A tryptophan sits on a loop of the target, dUTP diphosphatase from Mycoplasmatota, with a tyrosine beside it and lysines flanking the pair. This loop and the nearby helices form the site for an 89-residue helical minibinder. All the structures and binding outcomes described here come from computation, and none has been measured.

Target sequence: MNLTEVFEAQKKLDLAFANSIEKTEFLNIKIKMVIALLVELGEFANEVKLFKYWKKDKSINQISMLEEYADGIHFITSIALKNNITSFDIKPIIKYNDFTLQLAYTYQCFTKLFLHHNKRLIKKAYGVYLGLGEIMNIDRDMICTAYAKKNHKNYERIKNNY

Starting binder: GDDDDDDDDEEMKKFLKLNAEFDELLKKKAKEEGFSSEESAEKIFAEVMQQMVDKYKGKDRVALLILIRIQAHLSGSDIKERAEFLVSQ

Predicted complex (target, then binder):
């Protein structure tokens, strides 16, 4: 999946964010970004609801689901850039065709990023997250559109000193 | 590589086992103690999580950490409804 426009937009956003904060705080941001990535995965899963075997109503708000998915794209793309990933074509990885199993596998891959930061694990985690979205029929154009909306909101936060 | 996939499969098997055990223990505790509010259901959930931590501490640490993150992250949504469903089975 060619995510060049996501990565290029994320470079600009990360530079704007770095210019608005102290450099010592920026150096600690890698751990905080992995924590944020895990939070956004949970929020996406809560919007999808398929893992919630106890729920009768599993109707999905597509707008809210795509917003939470794009938050995950924001953080995993920033993590990738901070770890010097230069190839912006990320291959989707579906290990399990079942959403709940692929979700659990996504949590496993993201948790390893919290413990270990290397290019191979980050590319795998990104690919597995794209595969999770693909199971929900989230294609490249939906990712780019939802990311662009979220990227605009992130610039509004920077402009307002948040 | 192929070795990473085998390790991932083993970690996934451990997680699935822990998750199934978590759900059975939650069902058992919910039946035994009863609950009437989200707060009382959250108390039972915390007890189950503590028992899982105590049992697997120093054994299946990676799978236990994954279980804790999934269950704690998602616990704030519908713990009472989940407990009611499990008890009804």
């Amino acid at each position: 999946m060619n995510l060049t426009e996501v990565f290029e937009a994320q470079k600009k956003l990360d530079l704007a964010f770095a210019n608005s904060i102290e450099k010592t705080e920026f150096l600690n941001i890698k751990i905080k970004m992995v924590i944020a990535l895990l939070v956004e995965l949970g929020e996406f899963a809560n919007e999808v609801k398929l893992f919630k075997y106890w729920k009768k109503d599993k109707s999905i708000n597509q707008i809210s689901m795509l917003e939470e998915y794009a938050d995950g794209i924001h953080f995993i793309t920033s993590i990738a850039l901070k770890n010097n990933i230069t190839s912006f074509d990320i291959k989707p990885i579906i290990k399990y065709n079942d959403f709940t199993l692929q979700l659990a596998y996504t949590y496993q891959c993201f948790t390893k990023l919290f413990l270990h930061h290397n290019k191979r694990l980050i590319k795998k985690a990104y690919g597995v997250y794209l595969g999770l979205g693909e199971i929900m029929n989230i294609d490249r154009d939906m990712i780019c559109t939802a990311y662009a909306k979220k990227n605009h909101k992130n610039y509004e936060r920077i402009k307002n000193n948040y | 590589g192929d070795d990473d996939d085998d390790d991932d499969d083993e970690e996934m098997k451990k997680f699935l086992k822990l998750n199934a055990e978590f759900d059975e223990l939650l069902k058992k505790k919910a039946k035994e103690e009863g609950f009437s509010s989200e707060e009382s259901a959250e108390k039972i959930f915390a007890e189950v999580m503590q028992q899982m931590v105590d049992k697997y501490k120093g054994k299946d640490r990676v799978a236990l950490l994954i279980l804790i993150r999934i269950q704690a992250h998602l616990s704030g949504s519908d713990i009472k409804e989940r407990a009611e469903f499990l008890v009804s089975q």

Each candidate makes a few edits to the running best, which at first is the starting binder.

## Candidate 1: positions 4 and 12

Q: What happens on changing aspartate 4 to glutamate and methionine 12 to phenylalanine? In the binder's first helix, Asp4 forms a salt bridge with target Arg120, while Met12 rests against target Tyr96 and Ala104.

A: The candidate is expected to be a weaker binder, so the start stays. Glu4 keeps the salt bridge, and Phe12 adds target Tyr105 and Gln108, but binder Asp8 and Glu11 lose hydrogen bonds to that patch. The rigid ring may crowd its polar neighbours.

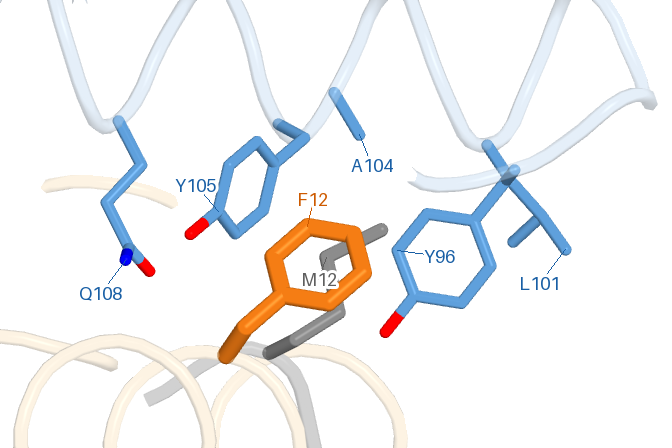
Methionine 12 to phenylalanine, with the old side chain in gray, the new in orange, and target residues including Tyr96, Ala104 and Tyr105 in blue. In every panel, a dashed line is a polar contact in that particular model; only those that persist from model to model count as bonds in the text.

## Candidate 2: positions 45 and 82

Q: What about phenylalanine 45 to histidine with arginine 82 to glutamine? Binder Phe45, in helix 2, makes no lasting target contact. Arg82, in helix 4, lies against target Tyr53 and Trp54 and hydrogen-bonds to the tyrosine.

A: This is expected to be a stronger binder and becomes the running best. Gln82 keeps those contacts, and binder His73 gains a hydrogen bond to the backbone of target Glu43. A neutral amide may suit the lysine-rich loop better than a positive charge, though either edit could be responsible.

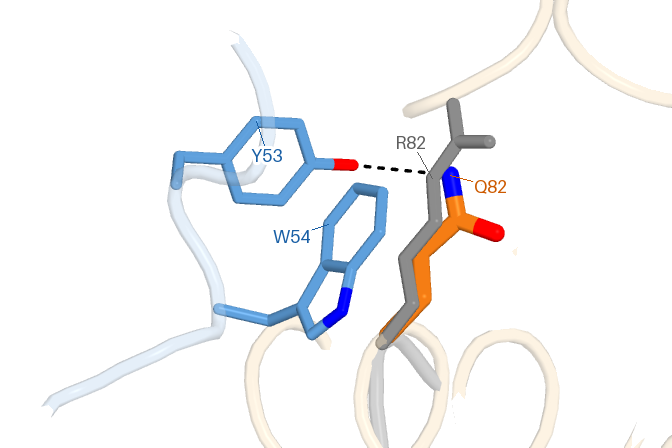
Arginine 82 to glutamine beside target Tyr53 and Trp54.

## Candidate 3: positions 11 and 82

Q: How do glutamate 11 to asparagine and glutamine 82 to valine fare? Binder Glu11, in helix 1, touches target Gln108, and binder Gln82 hydrogen-bonds to target Tyr53.

A: A much weaker binder is expected, and both edits are dropped. Asn11 gains a hydrogen bond to Gln108. Val82 still touches the loop's rings, but its side chain cannot hydrogen-bond, a plausible source of the decline.

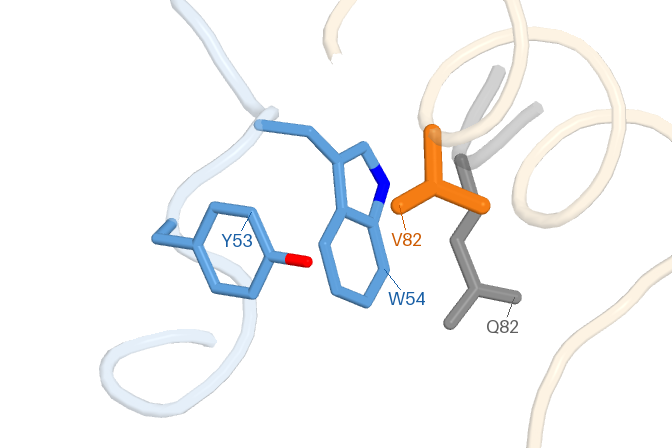
Glutamine 82 to valine next to target Tyr53 and Trp54.

## Candidate 4: positions 12, 66 and 73

Q: What follows from changing methionine 12, isoleucine 66 and histidine 73 each to phenylalanine? Met12 meets target Tyr96, Ala104 and Tyr105. In binder helix 3, Ile66 touches target Tyr107 and Gln108, and His73 lies along target Val39, Gly42 and Glu43.

A: The result is expected to be a far weaker binder and is set aside. It has no reliable placement on the target, so new contacts cannot be read. The rings may together be too bulky.

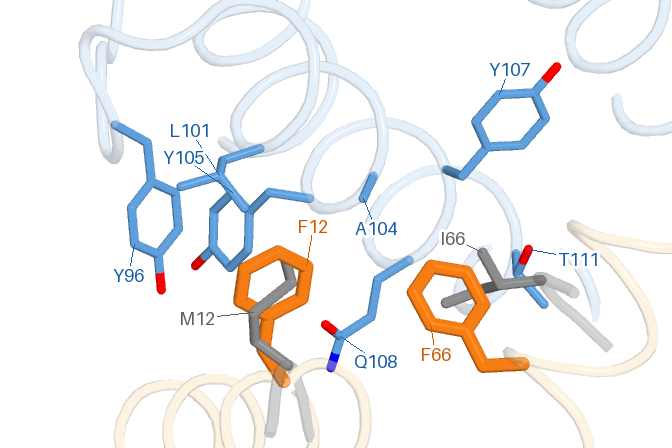
Methionine 12 and isoleucine 66 to phenylalanine, near target Tyr96, Ala104, Tyr107 and Gln108.

## Candidate 5: positions 23 and 86

Q: Binder Asp23, in helix 1, hydrogen-bonds to target Tyr53, and binder Leu86, in helix 4, leans on the same ring. What comes of aspartate 23 to glutamate and leucine 86 to phenylalanine?

A: They are expected to give a much weaker binder, leaving the running best unchanged. Both new residues still reach Tyr53, but binder His73 loses contacts with target Val39 and Glu43. Larger side chains around the tyrosine may shift how the binder sits.

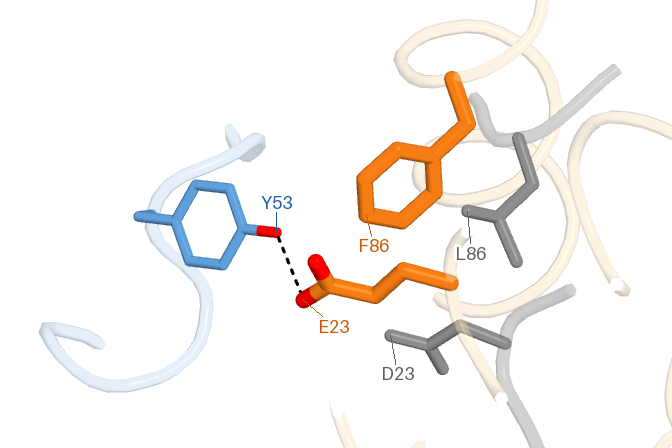
Aspartate 23 to glutamate and leucine 86 to phenylalanine around target Tyr53.

## Candidate 6: positions 4, 69 and 78

Q: What about aspartate 4 to serine, arginine 69 to isoleucine and aspartate 78 to asparagine? Asp4 pairs with target Arg120. Binder Arg69, in helix 3, touches target Leu38 and hydrogen-bonds to Thr111. Binder Asp78, in helix 4, forms salt bridges with target Lys52 and Lys55 and hydrogen-bonds to Trp54.

A: This candidate is expected to be a far weaker binder and is discarded. Ser4 hydrogen-bonds to target Arg120 and Lys124, Ile69 meets only target Tyr107, and Asn78 just grazes Trp54. The lost salt bridges and hydrogen bonds probably matter, but the edits cannot be separated.

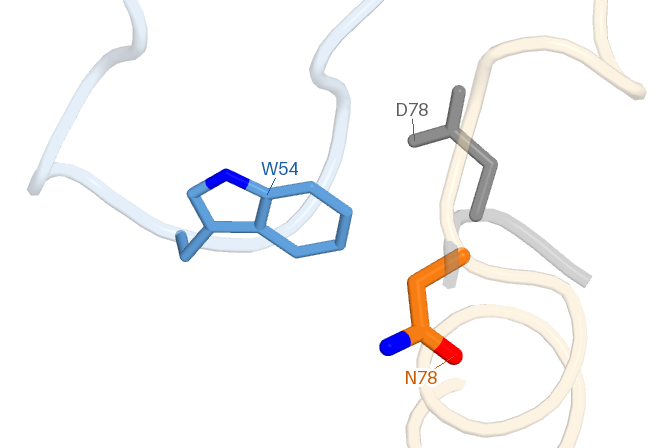
Aspartate 78 to asparagine near target Trp54, with the old binder laid onto the new pose.

## Candidate 7: positions 11 and 73

Q: How does glutamate 11 to lysine combine with histidine 73 to isoleucine? Glu11 touches target Gln108, while His73 contacts target Val39 and Gly42 and hydrogen-bonds to Glu43.

A: A stronger binder is expected, and both edits carry forward. Lys11 touches target Gln108 and Lys112. Ile73 settles against target Gly42, Asn46 and Phe51, with a backbone hydrogen bond to Asn46. Glycine leaves room on a helix surface, and a branched hydrophobic side chain may fill it well, although Lys11 could also contribute.

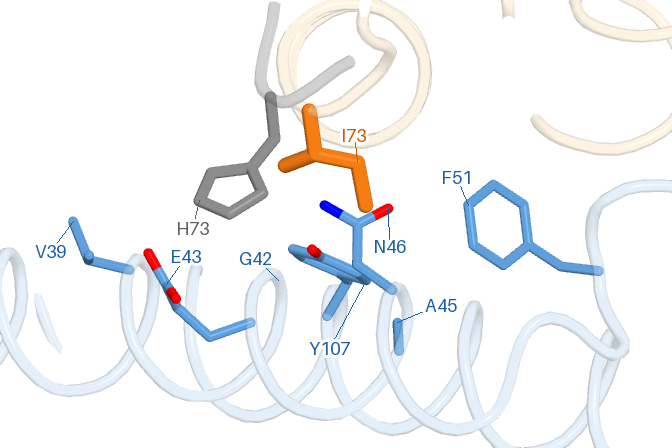
Histidine 73 to isoleucine among target Gly42, Glu43, Asn46 and Phe51.

## Candidate 8: positions 69 and 85

Q: What do arginine 69 to leucine and phenylalanine 85 to tyrosine do? Arg69 stretches across target Leu38 and Tyr107 and hydrogen-bonds to Thr111. Binder Phe85, in helix 4, sits against target Tyr53 and Trp54.

A: The pair is expected to make a much weaker binder and is not kept. Tyr85 preserves the aromatic contacts, whereas Leu69 retains only Tyr107. Suspicion falls on the leucine, which lacks arginine's reach and polar tip.

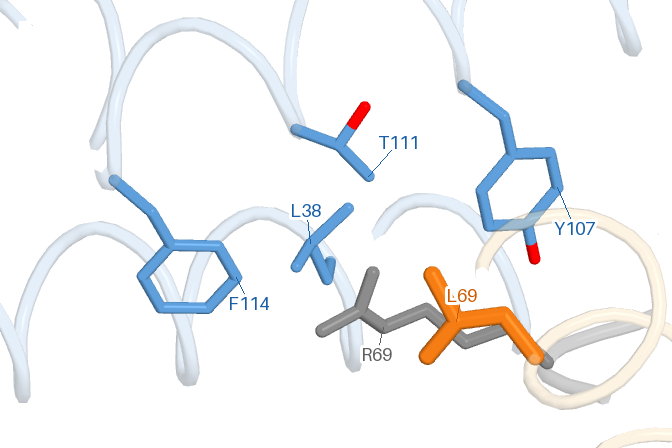
Arginine 69 to leucine with target Leu38, Tyr107, Thr111 and Phe114.

## Candidate 9: positions 12 and 15

Q: Binder Met12 and Phe15, a helical turn apart, both touch target Ala104. What happens with methionine 12 to tyrosine and phenylalanine 15 to isoleucine?

A: The running best stays, as this is expected to be a far weaker binder. Its position is too uncertain to assign contacts. Perhaps the reshaped pair no longer fits around the small alanine.

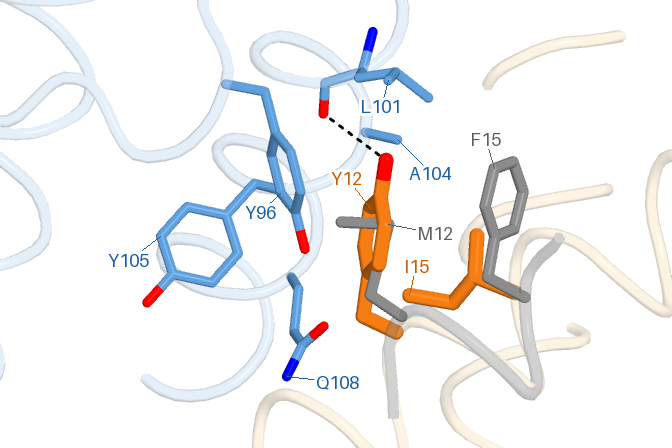
Methionine 12 to tyrosine and phenylalanine 15 to isoleucine, near target Tyr96, Ala104 and Tyr105.

## Candidate 10: positions 11, 78 and 86

Q: What about lysine 11 to glutamine, aspartate 78 to valine and leucine 86 to phenylalanine? Lys11 touches target Gln108 and Lys112, Asp78 pairs with target Lys52 and Lys55, and Leu86 meets target Tyr53.

A: A much weaker binder is expected, so none is adopted. No dependable bound arrangement emerges. Valine cannot pair with the lysines, which is one possible cause.

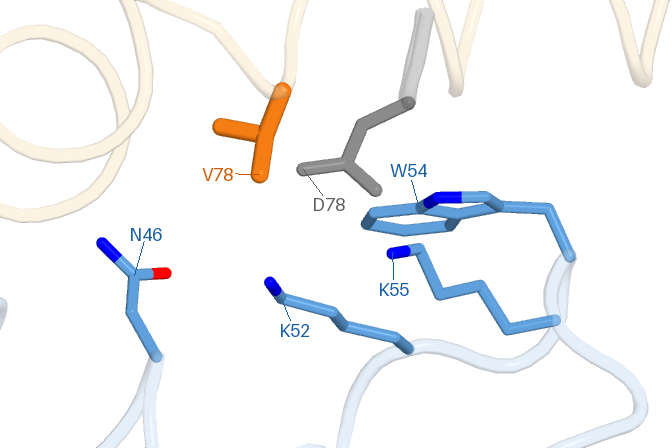
Aspartate 78 to valine beside target Lys52, Trp54 and Lys55.

## Candidate 11: positions 12 and 82

Q: What if two residues trade identities, methionine 12 to glutamine and glutamine 82 to methionine? Met12 nestles among target Tyr96, Ala104 and Tyr105, and Gln82 hydrogen-bonds to target Tyr53.

A: The swap is expected to yield a far weaker binder and is dropped. The complex is too uncertain to interpret, but chemistry suggests a double cost: an amide enters a largely nonpolar patch, and the loop loses a good hydrogen-bond partner.

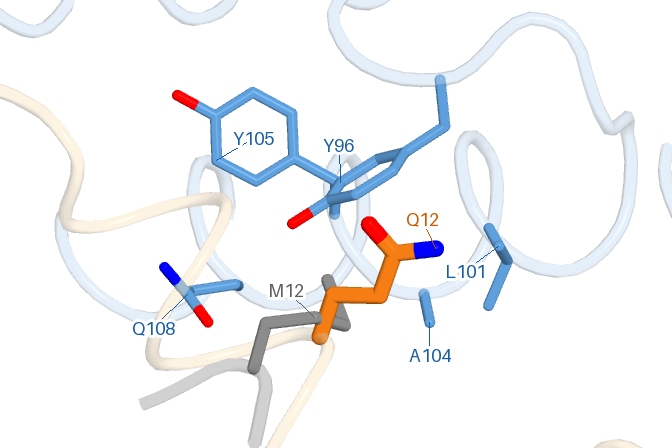
Methionine 12 to glutamine near target Tyr96, Ala104 and Tyr105, with the variant laid onto the earlier design's pose.

## Candidate 12: positions 23 and 78

Q: How do aspartate 23 to isoleucine and aspartate 78 to leucine fare? Asp23 hydrogen-bonds to target Tyr53, and Asp78 engages target Lys52, Trp54 and Lys55.

A: This one is expected to be a much weaker binder and goes no further. It cannot be placed with confidence. Hydrocarbon side chains probably leave the loop's polar groups without partners.

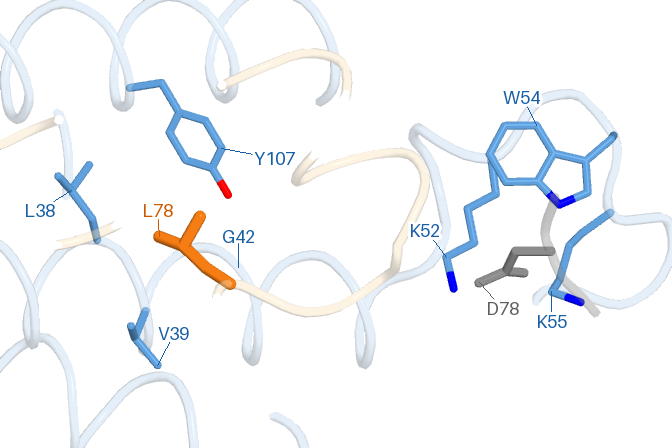
Aspartate 78 to leucine near target Lys52, Trp54 and Lys55, with the variant superimposed on the earlier design's pose.

## Candidate 13: positions 7 and 61

Q: What comes of aspartate 7 to glutamate and arginine 61 to glutamine? Binder Asp7, in helix 1, forms a salt bridge with target Lys112. Binder Arg61, in helix 3, only brushes target Leu115.

A: The candidate is expected to be a far weaker binder, and the running best holds. No trustworthy placement is found, and the earlier contacts do not explain so large a drop.

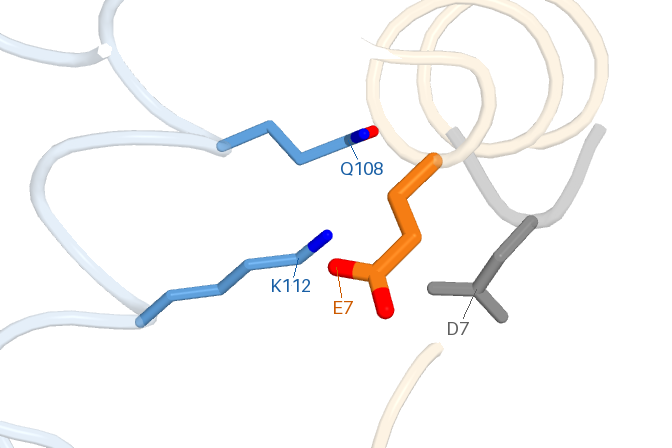
Aspartate 7 to glutamate by target Gln108 and Lys112, with the variant overlaid on the earlier design's pose.

## Candidate 14: positions 11, 62 and 85

Q: What about lysine 11 to asparagine, valine 62 to isoleucine and phenylalanine 85 to tyrosine? Lys11 touches target Gln108 and Lys112, binder Val62 in helix 3 scarcely reaches Gln108, and Phe85 lies against target Tyr53 and Trp54.

A: Together they are expected to make a stronger binder, the new running best. Asn11 hydrogen-bonds to Gln108, the larger Ile62 presses against it, and Tyr85 keeps the loop contacts. A closer fit around Gln108 may explain the gain, though no edit is isolated. With Asn11 and Tyr85 tolerated here, binder Val82 and Leu69 look the likelier problems in candidates 3 and 8.

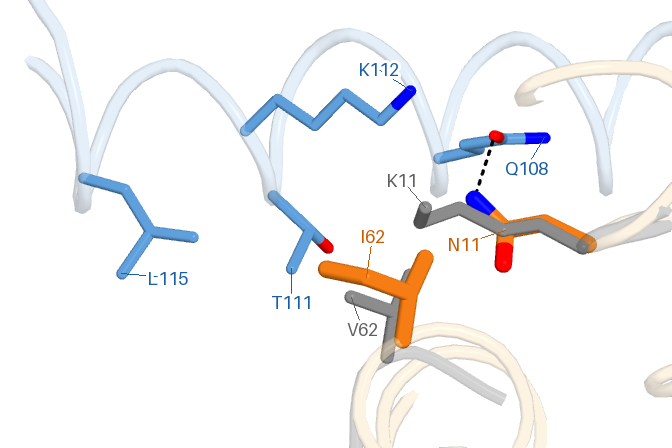
Lysine 11 to asparagine and valine 62 to isoleucine around target Gln108, Thr111 and Lys112.

## Candidate 15: positions 73 and 78

Q: What follows from isoleucine 73 to aspartate and aspartate 78 to leucine? Ile73 covers target Gly42, Asn46 and Phe51, while Asp78 bridges target Lys52 and Lys55.

A: A much weaker binder is expected, and neither edit stays. Asp73 hydrogen-bonds to target Tyr107 but gives up Asn46 and Phe51. Leu78 touches the lysines without salt bridges, and binder Arg69 loses its hydrogen bond to target Thr111. Both new side chains seem mismatched to their surroundings.

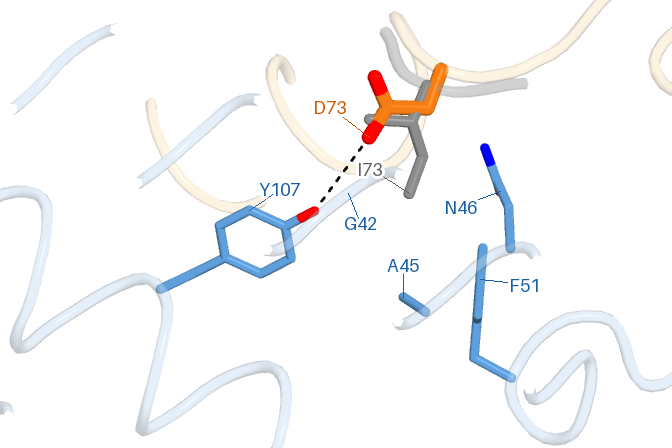
Isoleucine 73 to aspartate among target Gly42, Asn46, Phe51 and Tyr107.

## Candidate 16: positions 12 and 81

Q: How do methionine 12 to lysine and glutamate 81 to serine fare? Met12 contacts target Tyr96, Ala104 and Tyr105. Binder Glu81, in helix 4, touches target Trp54 and forms a salt bridge with Lys55.

A: This is expected to be a far weaker binder and is set aside. Its bound position is unresolved. Putting a charge in a nonpolar patch and removing a salt bridge could both be costly.

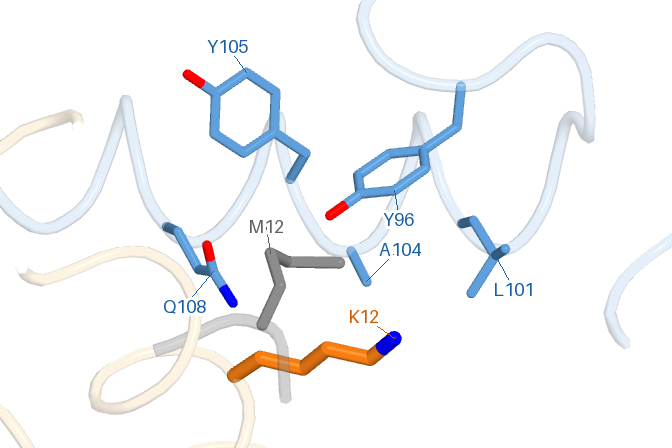
Methionine 12 to lysine near target Tyr96, Ala104 and Tyr105.

## The overall best and its lessons

Candidate 14 is the overall best and is expected to be a far stronger binder than the start, with a confidently predicted interface. It carries glutamate 11 to asparagine, phenylalanine 45 to histidine, valine 62 to isoleucine, histidine 73 to isoleucine, arginine 82 to glutamine and phenylalanine 85 to tyrosine.

Final binder: GDDDDDDDDENMKKFLKLNAEFDELLKKKAKEEGFSSEESAEKIHAEVMQQMVDKYKGKDRIALLILIRIQAILSGSDIKEQAEYLVSQ

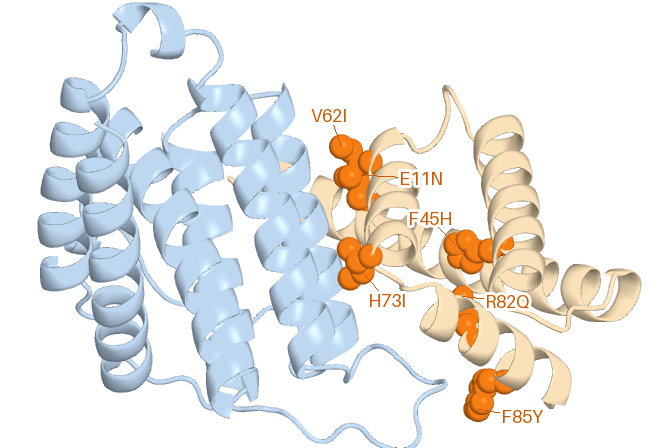
The whole final complex, with the target in pale blue, the binder in pale orange and side chains that differ from the start as orange spheres.

Because edits always come in groups, lessons about single positions are inferences. At the target's Lys52 to Lys55 loop, the predictions favor a mix of charge, hydrogen bonding and packing. Binder Asp78 and Glu81 pair with the lysines, Asp23 and Gln82 hydrogen-bond to the target's tyrosine, and an aromatic residue at 85 and leucine at 86 rest against it.

Along the target's helices, they favor nonpolar side chains at binder positions 12, 15, 16, 62, 66, 70 and 73, notably flexible methionine at 12 and isoleucine at 73. Binder Arg69 supplies length and a hydrogen bond to target Thr111, and binder Asn11 offers an amide to target Gln108. The binder's N-terminal aspartates meet target Lys95, Lys112, Arg120 and Lys124.

The predictions argue against removing the charge at binder position 78, shortening Arg69 to a hydrophobic residue, making 23 or 82 nonpolar, enlarging Leu86 to phenylalanine, or replacing Met12 with a ring or a polar side chain.